# An antibody Fv against a divalent cation tolerance protein, substitution by substitution

A phenylalanine sits on a helix at the centre of this site, an oily ring surrounded by charged and polar neighbours. The target is the divalent cation tolerance protein from Polynucleobacter; the binder is an antibody Fv with a heavy and a light chain. Structures and binding outcomes alike were computed, and nothing here was measured at the bench.

Target sequence: MDSIYLLITTVASAEEAKNLAQKTVENGLAACAQVQATCHSVYKWQGKLESATEYPIHFKTNESKKCALFQFIKEQHSYDVPEIISLKLDDVDPMYATWLNAQLATK

Starting antibody, heavy and light chains: VH: EVQLVQSGAEVKKPGESLRISCKGSGYTFTNHNIEWVRQMPGKGLEWMGDIYPGPSSTNYSPSFQGHVTISADKSISTAYLQWSSLKASDTAMYYCARRNTFGRRSLAYWGQGTLVTVSS VL: DIVMTQTPLSLPVTPGEPASISCKSSQSLRLSGRNNDKLTWYLQKPGQSPQLLIYWASKRFSGVPDRFSGSGSGTDFTLKISRVEAEDVGVYYCQNSLQYPYTFGQGTKLEIK

Residues are numbered sequentially along each chain. The phenylalanine is target F72, with Q71, K74, E75 and Q76 beside it on the helix and K23 and N27 on another helix nearby. In the starting model the heavy chain covered this surface, with heavy Y52 resting on F72 and E75. The light chain reached a neighbouring patch: target Y43, W45 and E54 on strands, and S78, Y79 and D80 in a loop. Each round below was compared with the working design, the best version so far.

## Heavy P55S + light K38H

Heavy P55, in CDR-H2, lay against target N27. Light K38, in CDR-L1, formed a salt bridge with target D80, and its side chain hydrogen-bonded to the backbone of S78. Serine and histidine took their places.

Under the P55S + K38H variant, interaction with the target was predicted to be strongly disfavoured, so the starting antibody remained the working design. The model could not place the new side chains reliably, so no new contacts can be read. Histidine, mostly neutral at physiological pH, is probably a poorer partner for D80 than lysine, but the two changes came together and neither can be blamed alone.

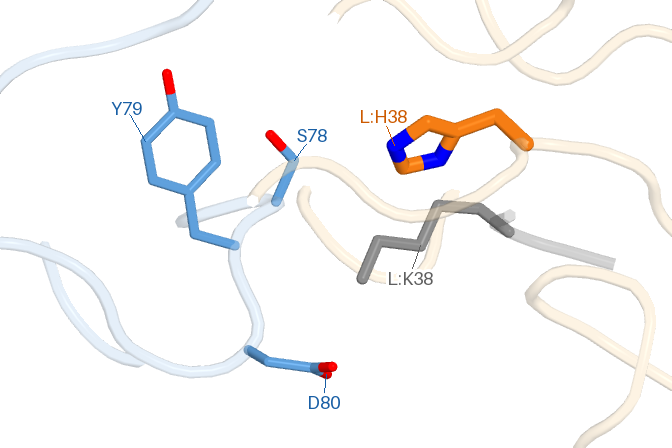
Light K38H, with target residues S78, Y79 and D80; the old side chain is gray, the new one orange and the target's residues blue. Throughout, dashed lines are the polar contacts of just the one model drawn; the text follows the consensus of the predictions, so the two can differ.

## Heavy Y52F + heavy F102I

Heavy Y52, in CDR-H2, packed against target F72 and E75, and its side chain hydrogen-bonded to the backbone of F72. Heavy F102, in CDR-H3, lay on K74. The first substitution removed only a hydroxyl; the second exchanged a ring for a branched aliphatic chain.

Here is what Y52F + F102I was predicted to do to this binder: raise its affinity. Both were carried forward. F52 gave up the hydrogen bond but now packed on Q71 as well as F72 and E75. I102 had no lasting contact, while heavy R104 gained a side-chain hydrogen bond to the backbone of Y79. A plausible reason is that an entirely apolar ring suits the surface around F72, though the pair was never separated.

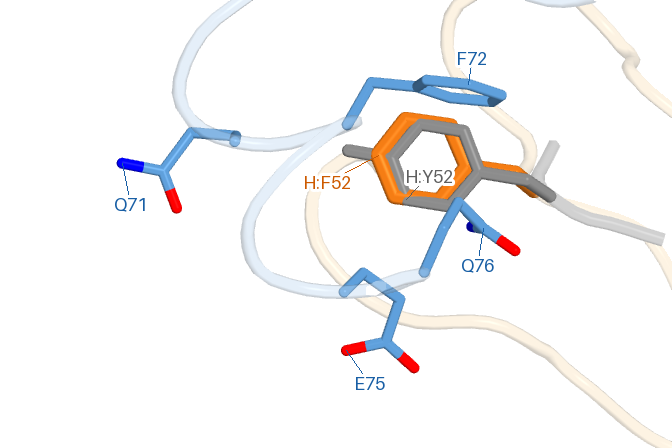
Heavy Y52F, with target residues Q71, F72, E75 and Q76.

## Heavy S57D + light G33A

Heavy S57, in CDR-H2, hydrogen-bonded to target N27 and packed on F72. Light G33, in CDR-L1, made only faint contact with Y43, E50 and A52. Here a negative charge entered the heavy chain and a single methyl group the light chain.

Note re S57D + G33A: affinity for the target was predicted to improve, and the pair joined the working design. D57 kept the bond to N27 and the packing on F72, and added packing on K23 and N27 and a salt bridge with K23. A33 remained marginal, near Y43 alone, while light R34 now also packed on Y79. Opposite charges meeting at K23 probably helped, although G33A was not tested separately.

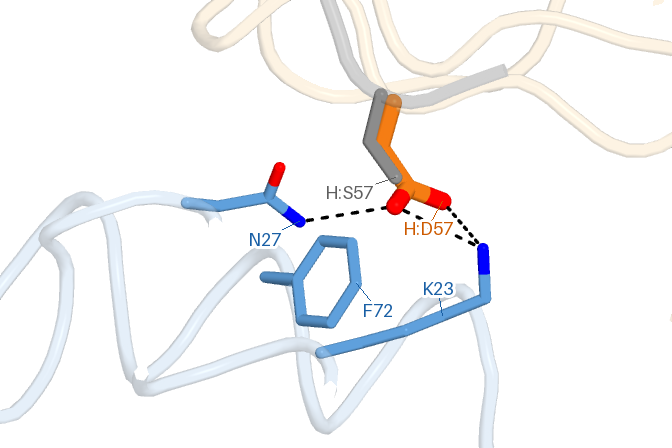
Heavy S57D, with target residues K23, N27 and F72.

## Heavy D57E + heavy R104Y

Heavy D57 now held K23 through its salt bridge, hydrogen-bonded to N27, and packed on K23, N27 and F72. Heavy R104, in CDR-H3, hydrogen-bonded through its side chain to the backbones of K74 and Y79 and packed on P82. Glutamate kept the charge at 57 on a longer side chain; tyrosine removed it at 104.

A change was made to the binder: D57E + R104Y. The expected outcome for binding was a steep decline, and the working design stood. E57 retained the salt bridge and the hydrogen bond but no longer packed on N27. Y104 found no stable contact, and light N35 lost its hold on D80. New contacts from heavy P55, R99 and I102 evidently did not compensate. The loss of R104's hydrogen bonds may have mattered, but the length of E57 could also have contributed.

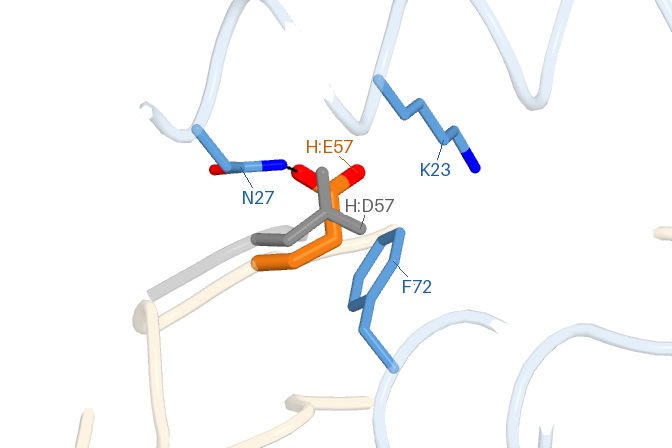
Heavy D57E, with target residues K23, N27 and F72.

## Heavy N33S + heavy F52L

Heavy N33, in CDR-H1, packed on target E75, hydrogen-bonded to it through its backbone, and hydrogen-bonded to Q76. Heavy F52 covered Q71, F72 and E75. Both replacements were smaller, and leucine is not aromatic.

Once N33S + F52L was introduced, the modelled interaction between binder and target weakened severely, and neither was kept. S33 held on to E75 and even added a hydrogen bond there, but the one to Q76 was gone. L52 still packed on F72 and E75, but not on Q71. Heavy R99 gained a salt bridge with E75, while D57 no longer packed on K23. The smaller, non-aromatic side chain at 52 probably covered the helix less well, with the lost Q76 bond a second candidate.

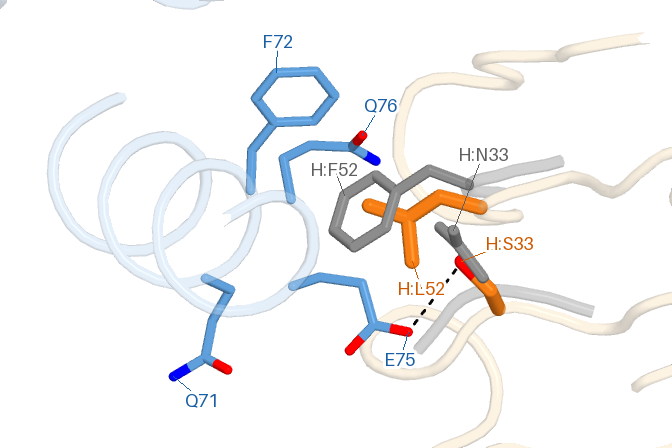
Heavy F52L and N33S, with target residues Q71, F72, E75 and Q76.

## Heavy R99F + heavy R105F

These two CDR-H3 arginines both used their side chains to hydrogen-bond to the target's backbone: heavy R99 at E75, and heavy R105 at Q76, where it also packed on S78. Phenylalanine replaced each.

Under the R99F + R105F variant, interaction with the target was predicted to be strongly disfavoured, and both arginines stayed. Neither new ring could be positioned with confidence. Phenylalanine's side chain cannot form the hydrogen bonds that the arginines supplied, which is the likeliest reason, though their separate contributions are unknown.

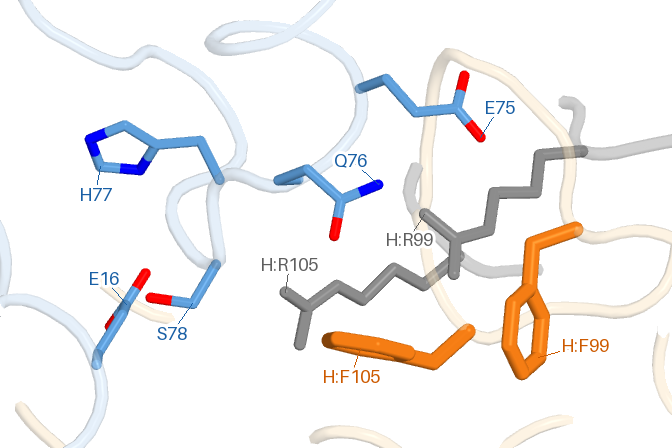
Heavy R105F and R99F, with target residues E16, E75, Q76, H77 and S78.

## Heavy H32R + heavy P55V

Heavy H32, in CDR-H1, only brushed target E75. Heavy P55 packed on N27. Arginine brought a firm positive charge to the first position, and valine a branched apolar side chain to the second.

Here is what H32R + P55V was predicted to do to this binder: raise its affinity. Both entered the working design. R32 packed on E75 and formed a salt bridge with it, while V55 spread across N27, L29 and F72. Charge pairing at E75 and added apolar contact near F72 are both reasonable explanations, and the round does not divide the credit between them.

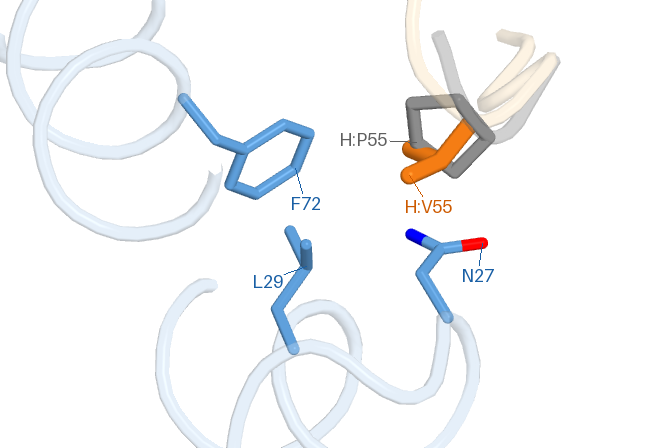
Heavy P55V, with target residues N27, L29 and F72.

## Heavy R105T + light K38Y

Heavy R105 still held the backbone of Q76 and packed on S78, and light K38 still paired with D80. Threonine is much shorter than arginine; tyrosine is large but uncharged.

Note re R105T + K38Y: affinity for the target was predicted to weaken, so the working design was unchanged. T105 made no lasting contact. Y38 hydrogen-bonded through its side chain to the backbone of S78 but lost the salt bridge with D80. Light R34 exchanged its packing on Y43 for a hydrogen bond to the backbone of V81. Two charged anchors had gone at once, which probably outweighed the gains.

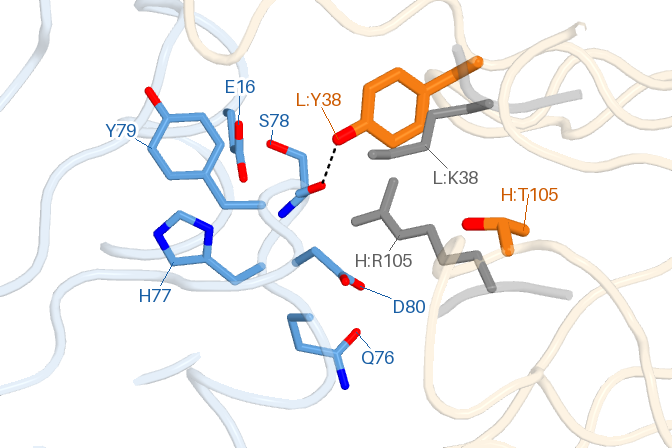
Light K38Y and heavy R105T, with target residues E16, Q76, H77, S78, Y79 and D80.

## Light A33Y + light N35K

Light A33 sat loosely near target W45 and E50. Light N35, also in CDR-L1, packed on Y79 and D80, and its side chain hydrogen-bonded to the backbone of D80. The substitutions introduced a large ring and a positive charge.

A change was made to the binder: A33Y + N35K. The expected outcome for binding was essentially no change, and the working design was retained. Y33 packed on Y43, E54 and Y79, but K35 made no stable contact. Light R34 lost its salt bridge with E54 and its packing on Y79, while heavy R104 gained a salt bridge with E75. Gains and losses may simply have cancelled out.

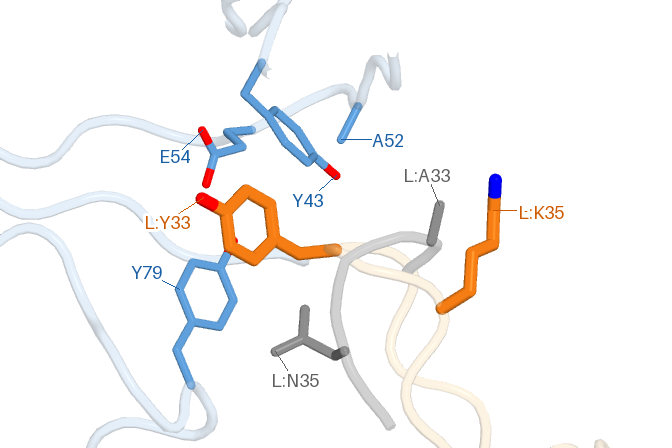
Light A33Y and N35K, with the old binder laid onto the new pose and target residues Y43, A52, E54 and Y79.

## Heavy N31H + light N36K

Heavy N31, in CDR-H1, packed on target Q71. Light N36, in CDR-L1, hydrogen-bonded to D80 through both its backbone and its side chain. Histidine and lysine replaced them.

Once N31H + N36K was introduced, the predicted interaction between binder and target persisted almost unaltered, and neither was adopted. H31 still packed on Q71. K36 left D80 and came only loosely near W45 and Q46, and R34 lost its packing on Y43. The contacts do not explain why those losses cost so little.

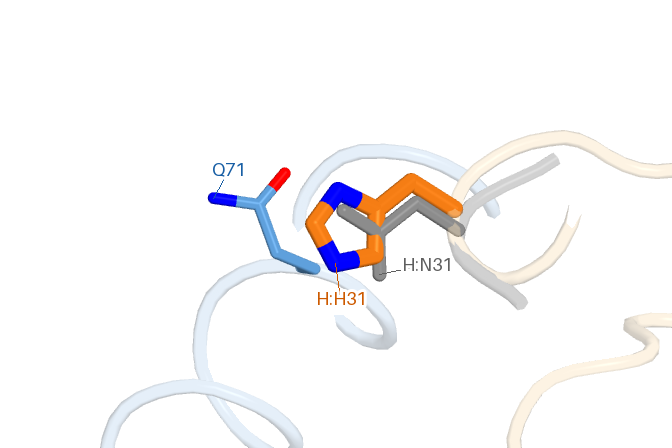
Heavy N31H, with target residue Q71.

## Heavy N33R + heavy R99M

Heavy N33 again offered its contacts with E75 and Q76, and heavy R99 its side-chain hydrogen bond to the backbone of E75. Here the positive charge moved, in effect, from 99 to 33.

Under the N33R + R99M variant, interaction with the target was predicted to be strongly disfavoured, and the working design held. R33 kept the hydrogen bonds to E75 and Q76 but no longer packed on E75. M99 barely reached E75. Heavy R104 gained a hydrogen bond to the backbone of H77, but R105 lost its contacts with Q76 and S78. Methionine cannot replace arginine's hydrogen bond, a likely part of the cost, though the bulk of R33 may also have contributed.

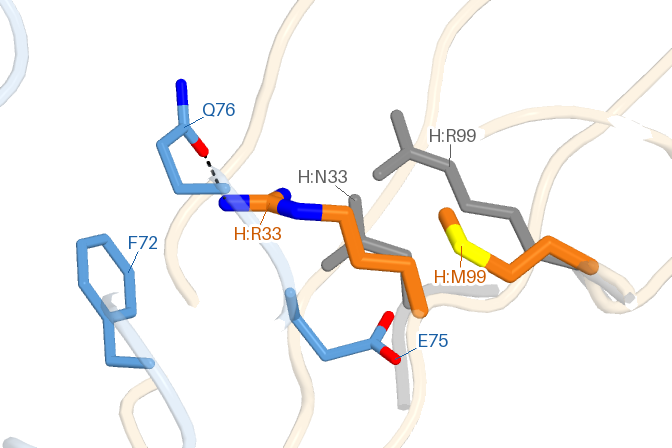
Heavy N33R and R99M, with target residues F72, E75 and Q76.

## Heavy G103S + light L98Y

Heavy G103, in CDR-H3, and light L98, in CDR-L3, had no lasting contact with the target. One gained a small polar side chain, the other a hydroxylated ring.

Here is what G103S + L98Y was predicted to do to this binder: leave its affinity about the same. The working design was kept. Neither S103 nor Y98 made a stable contact, so a flat result is unsurprising.

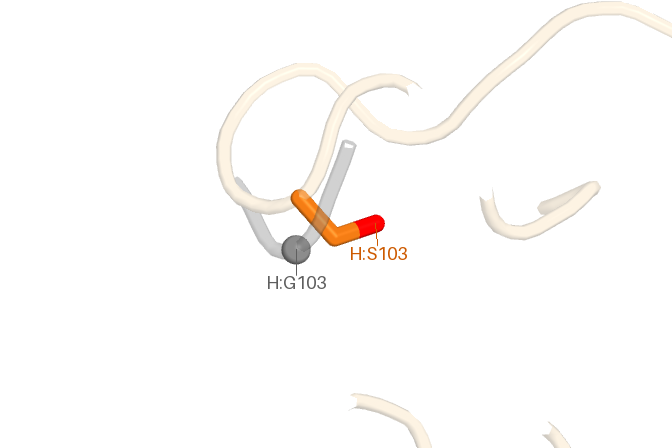
Heavy G103S, with no target residue close enough to be drawn.

## Heavy F52S + heavy N59E

Heavy F52 packed on Q71, F72 and E75. Heavy N59, also in CDR-H2, hydrogen-bonded to K23. Serine removed the ring, and glutamate added a negative charge.

Note re F52S + N59E: affinity for the target was predicted to weaken greatly, and neither was carried forward. S52 hydrogen-bonded to K23 but left the F72 surface. E59 came close to target E15, a like charge. The hydrogen bonds from heavy N33 to Q76 and from the backbone of T58 to K23 also vanished, as did D57's packing on K23. Loss of the apolar ring and repulsion at E15 are both likely contributors.

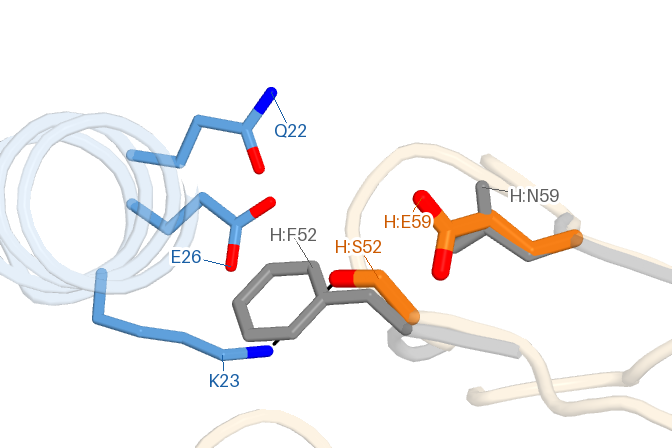
Heavy F52S and N59E, with the old binder laid onto the new pose and target residues Q22, K23 and E26.

## Heavy D57E + heavy T58W

Heavy D57 had the same contacts with K23, N27 and F72 as before. Its neighbour T58 hydrogen-bonded to K23 through its backbone. D57E returned, this time beside a bulky tryptophan.

A change was made to the binder: D57E + T58W. The expected outcome for binding was a decline, and the working design stayed in place. As before, E57 kept its salt bridge and hydrogen bond but lost its packing on N27. W58 made no lasting contact, and the backbone bond to K23 disappeared. Tryptophan's size may have disturbed this edge, but D57E was again part of a pair, so its own effect remains unresolved.

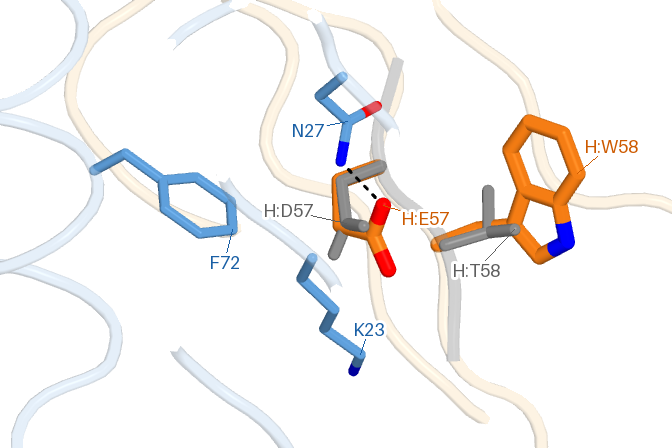
Heavy D57E and T58W, with target residues K23, N27 and F72.

## Heavy F52R + heavy R105I

Heavy F52 covered Q71, F72 and E75, while heavy R105 held the backbone of Q76 and packed on S78. The first substitution put a charge where a ring had been; the second did away with a charge.

Once F52R + R105I was introduced, the modelled interaction between binder and target weakened severely, and both were dropped. Neither new side chain had a reliable position. The likely costs are the lost aromatic surface at 52 and the lost hydrogen bond at 105, in proportions that cannot be determined.

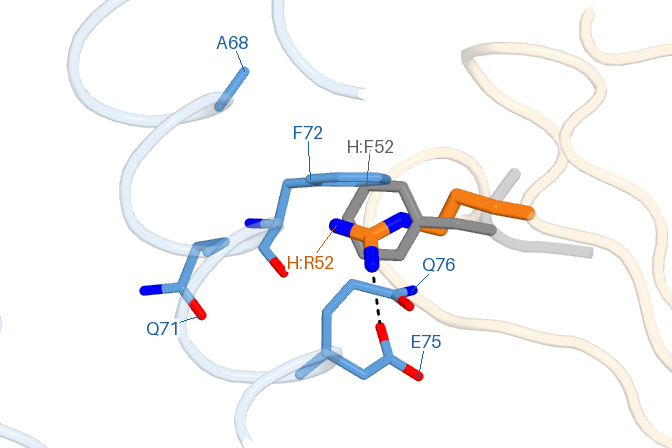
Heavy F52R, with target residues A68, Q71, F72, E75 and Q76.

## The design that emerged

The best design was the one reached with H32R + P55V. It carries heavy H32R, Y52F, P55V, S57D and F102I, plus light G33A, and is predicted to bind far better than the starting antibody. Its interface was modelled with confidence, but whether it truly binds is unknown.

Final antibody, heavy and light chains: VH: EVQLVQSGAEVKKPGESLRISCKGSGYTFTNRNIEWVRQMPGKGLEWMGDIFPGVSDTNYSPSFQGHVTISADKSISTAYLQWSSLKASDTAMYYCARRNTIGRRSLAYWGQGTLVTVSS VL: DIVMTQTPLSLPVTPGEPASISCKSSQSLRLSARNNDKLTWYLQKPGQSPQLLIYWASKRFSGVPDRFSGSGSGTDFTLKISRVEAEDVGVYYCQNSLQYPYTFGQGTKLEIK

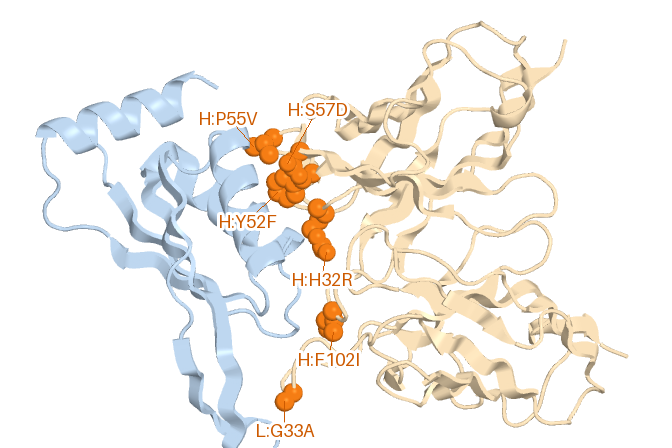
The whole final complex, with the target pale blue, the binder pale orange and the side chains that differ from the start shown as orange spheres.

## What this target wants from a binder

The predictions favor an aromatic, apolar side chain at heavy 52, over target F72. Phenylalanine was in the improved design, while leucine, serine and arginine all appeared in much weaker pairs. Nearby, valine at heavy 55 offers apolar contact with N27, L29 and F72.

Charge should match around that centre. An acid at heavy 57 can pair with K23, with aspartate favored over glutamate in both pairs tried, and arginine at heavy 32 can pair with E75. In CDR-H3, R99 and R105 look worth keeping for their hydrogen bonds to the target's backbone: every pair that replaced either was predicted to be weaker. R104 may belong with them, on the evidence of a single paired change. Heavy N33 also appears best left alone, since both serine and arginine came with large losses.

On the light chain, lysine at 38 is favored opposite D80. Positions 33, 35 and 36 seem more forgiving, as paired changes there left the prediction about level. What to avoid is a polar or charged replacement for the ring over F72, an added acid near E15, or the loss of the CDR-H3 arginines. Most substitutions were tested in pairs, so these are preferences to test, not settled rules.